# Nanobody replacements against 6-carboxy-5,6,7,8-tetrahydropterin synthase

The target was 6-carboxy-5,6,7,8-tetrahydropterin synthase from an Acidobacteriota bacterium, or possibly one domain of it.

Target sequence: MPPEFRVRVEARFEAAHFLREYRGISEPLHGHSYKVEAELAARGGGVDGDAIAVDFVSAKRKLELLAKRLDYGCINDVAPFTEINPSAENIAEWFARELQQAVDDENAVVTAVTVWEGPVNSVTYTP

Starting nanobody: QVQLQESGGGLEQAGDSLRLSCAASGLTLRVLAAGWFRQAPGKEREFVAYIRVENGPTYYTNSVKGRFTISRDNAKNTVYLQMNSLKPEDTAVYYCARKVLLDDDDPYDTTRYWGQGTQVTVSS

The site spanned target strands around Glu14 and Gly31, neighboring helices, and a loop carrying Asp71, Tyr72 and Gly73. Numbering ran sequentially along each chain, without an antibody scheme.

All structures and outcomes here were computed, and none was checked by experiment. Each mutant was built on and compared with the baseline, the best design so far. Replaced residues always belonged to the binder, and their contact partners to the target.

## R52Q, P57K and R112Q

In CDR2, Arg52 grazed Tyr72 and Gly73, while Pro57 had no steady partner. In CDR3, Arg112 formed salt bridges with Glu14 and Asp71 and lay against Tyr72. The replacements were a probable large improvement and became the baseline.

The binder shifted, and its Glu44 lost a salt bridge to Arg12. Gln52 hydrogen-bonded to the Tyr72 backbone, Lys57 paired with Asp77, and Gln112 hydrogen-bonded to Glu14 and Tyr72. Any of these might have helped.

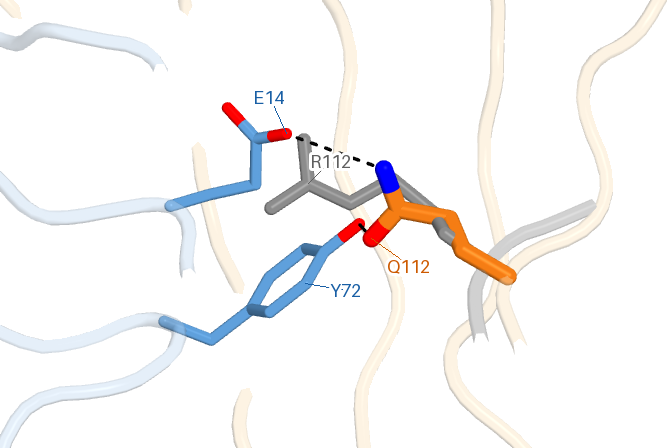
R112Q beside target Glu14 and Tyr72, with the old side chain gray, the new one orange and target residues blue. Only one of the repeated predictions is pictured each time, with dashes for its possible hydrogen bonds; the text follows the consensus of the predictions, so the two can differ.

## A34P, Q52R and E54D

Ala34 in CDR1 brushed Tyr72, Gln52 bonded to its backbone, and Glu54 in CDR2 had no steady partner. When this mutant was modeled, the complex was greatly destabilized.

No reliable binding pose emerged. Proline may have distorted the binder's backbone, or arginine may have cost the Gln52 bond.

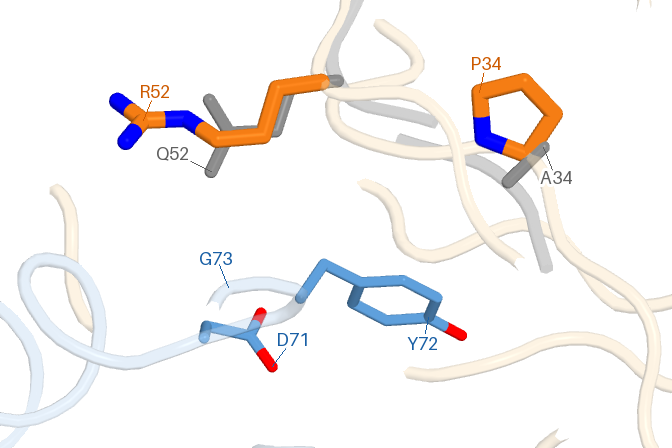
Q52R and A34P near target Asp71, Tyr72 and Gly73.

## Y50I, Y108T and Q112I

Tyr50 in CDR2 lay against Glu14, Ala15 and Tyr72 and bonded to the Ala15 backbone. In CDR3, Tyr108 rested on Arg61 and Leu65, while Gln112 bonded to Glu14 and Tyr72. Predicted affinity was far lower than the baseline's.

The binder could not be placed confidently, plausibly because both aromatic surface and hydrogen-bonding groups were lost.

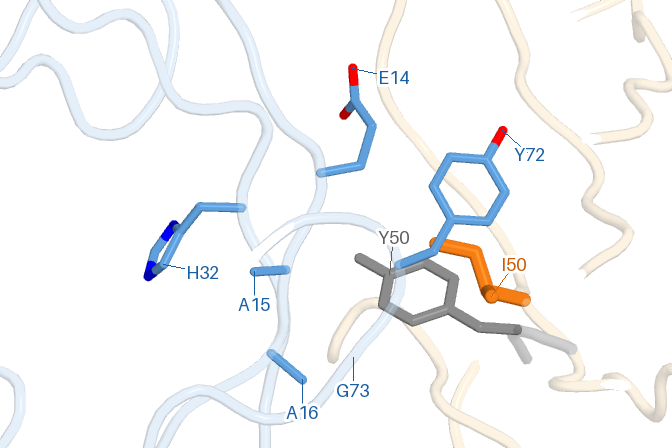
Y50I with target Glu14, Ala15 and Tyr72.

## E54D and Q112R

Glu54 had no lasting contact, whereas Gln112 bonded to Glu14 and Tyr72. The pair was predicted to impair binding severely.

Asp54 remained unengaged. Arg112 regained its salt bridges to Glu14 and Asp71, but the pose shifted: binder Phe47 left Ala16 and His30 for Glu14, and binder Tyr50 lost its Ala15 bond. Arginine was the likelier cause, its length perhaps imposing a poorer fit despite its complementary charge.

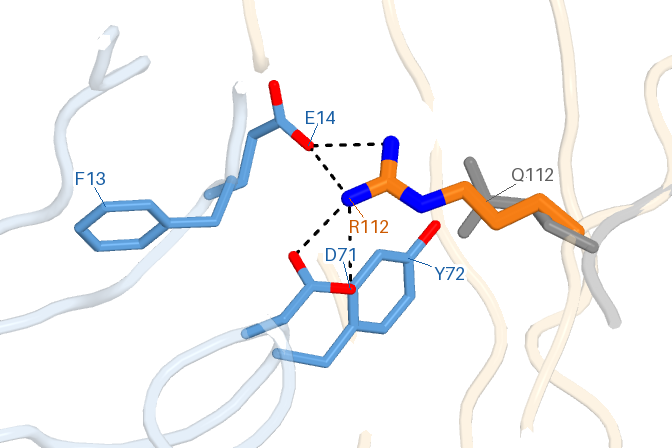
Q112R with target Glu14, Asp71 and Tyr72.

## D106Q and T111K

In CDR3, Asp106 formed a salt bridge with Arg61 on a target helix, and Thr111 had no steady partner. With these replacements the modeled complex was stabilized, and the mutant became the baseline.

Neither new side chain held a steady contact, but binder Tyr108 gained a hydrogen bond to Arg61. Removing the aspartate may have freed that arginine, although T111K could also have contributed.

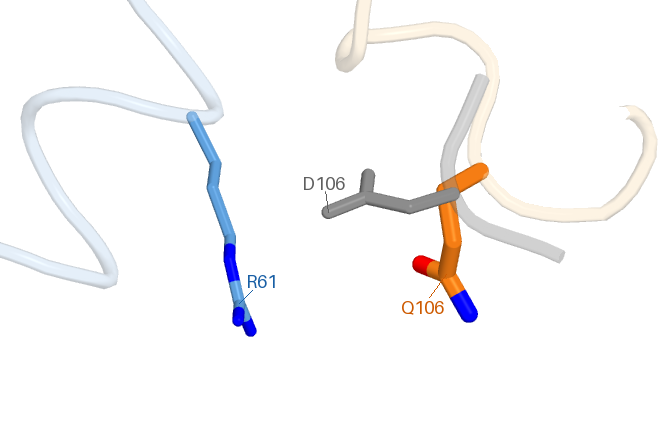
D106Q beside target Arg61.

## P107H, Y108D and Q112Y

Pro107 in CDR3 touched Leu65 and bonded through its backbone to Lys68. Tyr108 engaged Arg61 and Leu65, and Gln112 engaged Glu14 and Tyr72. Computed affinity fell far below the baseline's.

No dependable pose was found. CDR3 may have lost its nonpolar fit against the helix, or tyrosine may have crowded position 112.

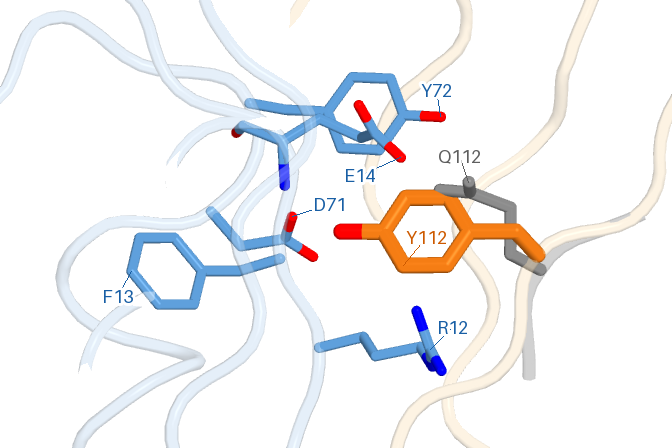
Q112Y near target Glu14, Asp71 and Tyr72.

## A34F, G35I and Q52V

Ala34 and Gly35 in CDR1 lightly touched Tyr72, whose backbone bonded to Gln52. A large impairment was predicted.

The binder's placement was uncertain. Valine's side chain could not supply that bond, and the bulkier CDR1 residues may have lacked room.

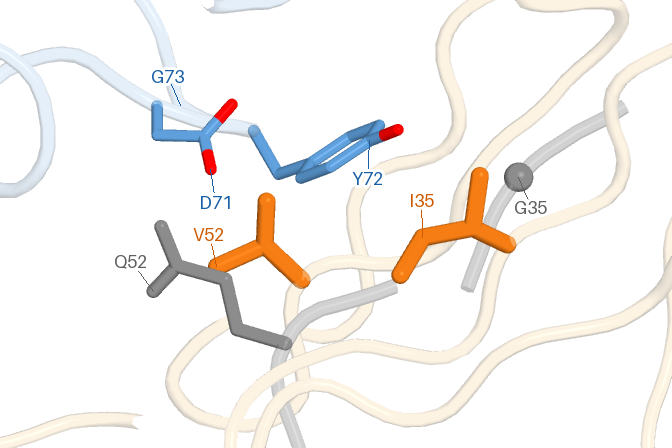
Q52V and G35I near target Asp71, Tyr72 and Gly73.

## A34M and Q112R

Ala34 skimmed Tyr72, and Gln112 bonded to both Tyr72 and Glu14. In the model, this pair strongly destabilized the complex.

No trustworthy contacts could be read. The result fitted the earlier suspicion of Arg112, with methionine's bulk a possible further burden.

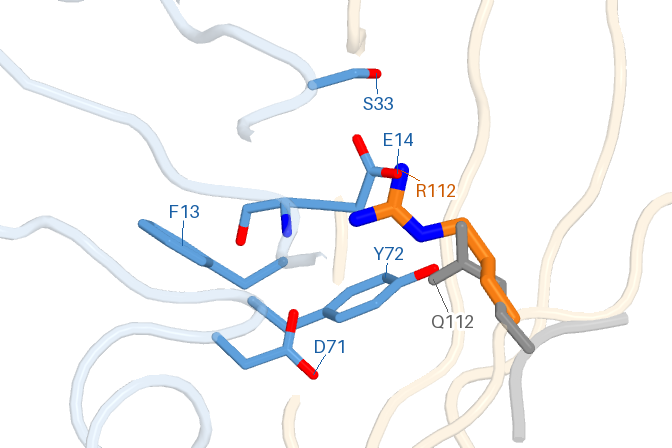
Q112R among target Glu14, Ser33, Asp71 and Tyr72.

## L32A and Q112R

Leu32 in CDR1 just reached Lys68, while Gln112 held Glu14 and Tyr72. Expected affinity was much lower than the baseline's.

Ala32 had no steady partner. Arg112 again paired with Glu14 and Asp71, the pose shifted, and binder Phe47 left Ala16 and His30. This recurrence with a different companion replacement strengthened the case against arginine.

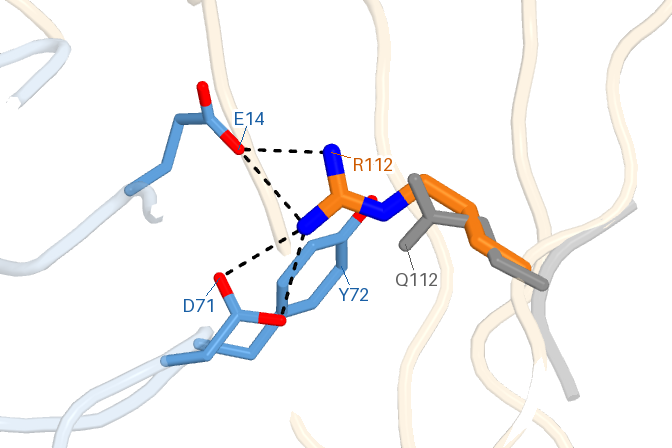
Q112R beside target Glu14, Asp71 and Tyr72.

## Y50W and K99E

Tyr50 lay across the Glu14 strand and the Tyr72 loop. Lys99 in CDR3 formed a salt bridge with Asp71 and leaned on Tyr72. The prediction was a major impairment.

No convincing pose emerged. Glutamate may have repelled Asp71, and tryptophan may have been too large for the space.

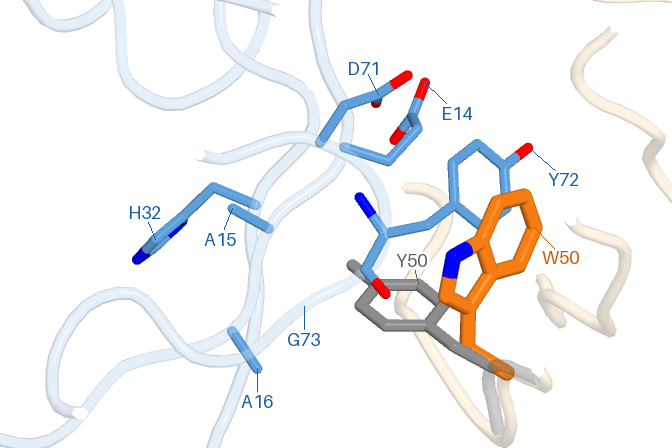
Y50W among target Glu14, Ala15, Asp71 and Tyr72.

## G35H and R98S

Gly35 and CDR3's Arg98 each made only glancing contact with Tyr72. When both were replaced, the modeled complex was markedly destabilized.

The pose was unresolved, and such faint contacts did not explain the loss. The binder's own fold may have suffered.

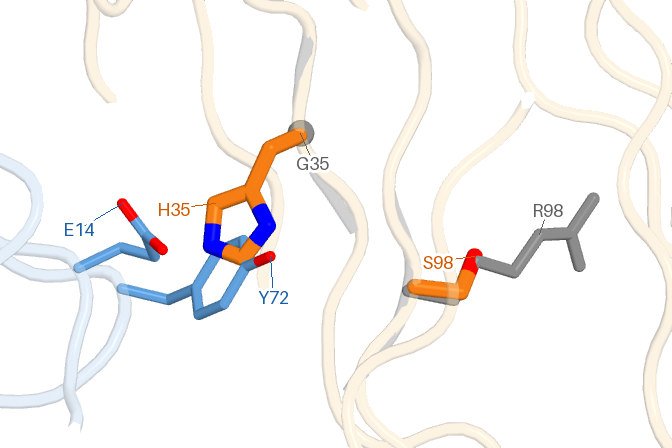
G35H and R98S near target Glu14 and Tyr72.

## A33Y, Y50F and Y108W

Ala33 in CDR1 rested on Tyr72. Besides packing against the target, Tyr50 bonded to the Ala15 backbone and Tyr108 to Arg61. Predicted affinity was similar to that of the baseline, which was kept.

Both hydrogen bonds disappeared, but Phe50 still covered Glu14, Ala15 and Tyr72, and Trp108 covered Arg61 and Leu65. Tyr33 reached Asp71 as well as Tyr72, and binder Lys99 gained a bond to the Arg12 backbone. Either the rings mattered more than the hydroxyls, or gains offset losses.

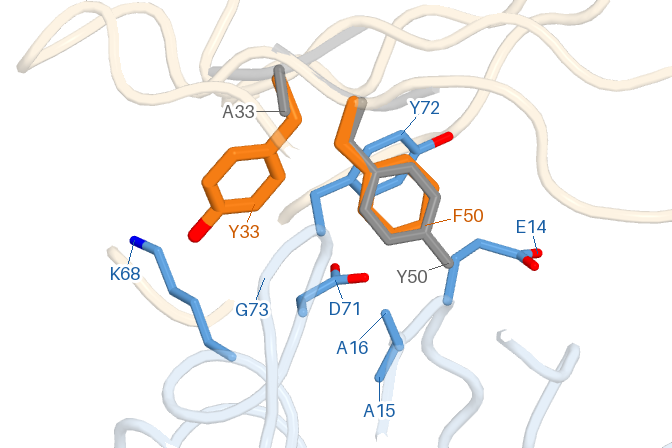
Y50F and A33Y with target Glu14, Ala15, Asp71 and Tyr72.

## G35L and Y59A

Gly35 grazed Tyr72, and Tyr59 in CDR2 covered Gly73 and Cys74. Substantial impairment of binding was predicted.

The binder found no reliable placement. Alanine likely left the target loop uncovered, while leucine may have crowded position 35.

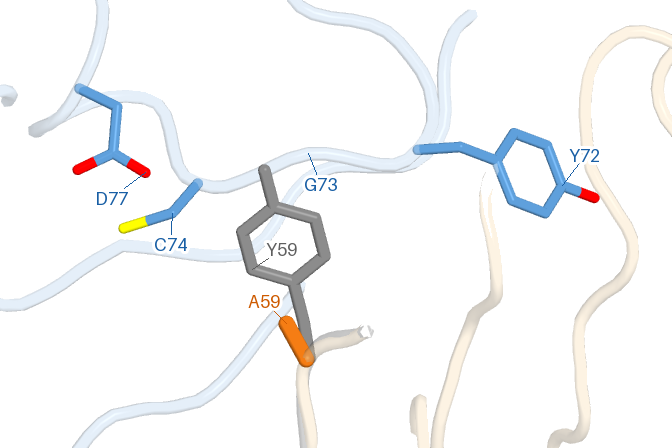
Y59A beside target Gly73 and Cys74.

## A34M, Q52I and Q112R

Ala34 brushed Tyr72, both glutamines hydrogen-bonded to it, and Gln112 also bonded to Glu14. Once modeled, the complex was heavily destabilized.

The pose was again uncertain. Isoleucine removed a polar group, but the other replacements had already fared badly together, so its own effect remained unknown.

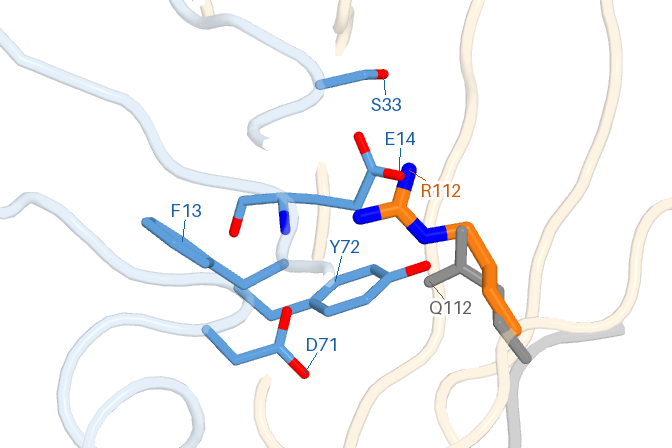
Q112R near target Phe13, Glu14, Asp71 and Tyr72.

## A33W, G35I and Y108F

Ala33 and, more faintly, Gly35 touched Tyr72, while Tyr108 engaged Arg61 and Leu65. Against the baseline, predicted affinity was far lower.

No dependable pose resulted. Other aromatics had been tolerated at 33 and 108, so suspicion fell on Ile35, although Trp33 could also have been too bulky.

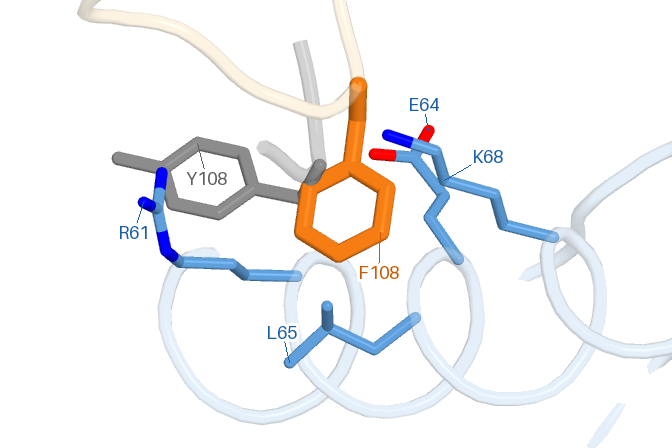
Y108F beside target Arg61, Glu64, Leu65 and Lys68.

## What the target wanted

The best design carried R52Q, P57K, D106Q, T111K and R112Q. Its interface was confidently predicted and ranked far above the starting one.

Final sequence: QVQLQESGGGLEQAGDSLRLSCAASGLTLRVLAAGWFRQAPGKEREFVAYIQVENGKTYYTNSVKGRFTISRDNAKNTVYLQMNSLKPEDTAVYYCARKVLLDDDQPYDTKQYWGQGTQVTVSS

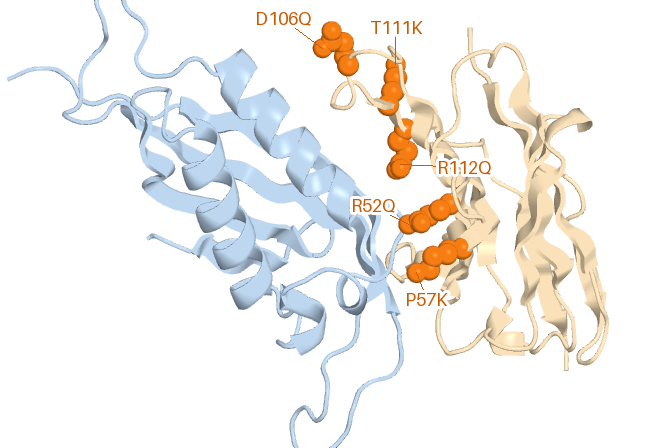
The whole final complex, with the target pale blue, the binder pale orange and side chains differing from the start as orange spheres.

The predictions favored a binder that surrounded target Tyr72, using Ala33, Phe37, Tyr50 and Lys99 for packing and the glutamines at 52 and 112 for hydrogen bonds. They favored aromatics at binder positions 50, 59 and 108, and lysines at 57 and 99 facing target Asp77 and Asp71. Neutral Gln106 with Lys111 was also preferred, though neither held a steady contact.

Because replacements always came in groups, these preferences remained inferences. The predictions argued against replacing the binder's small Ala34 and Gly35, stripping its aromatic rings, or putting an acid at 99. They also consistently disfavored mutants with Arg112, even when its salt bridges formed.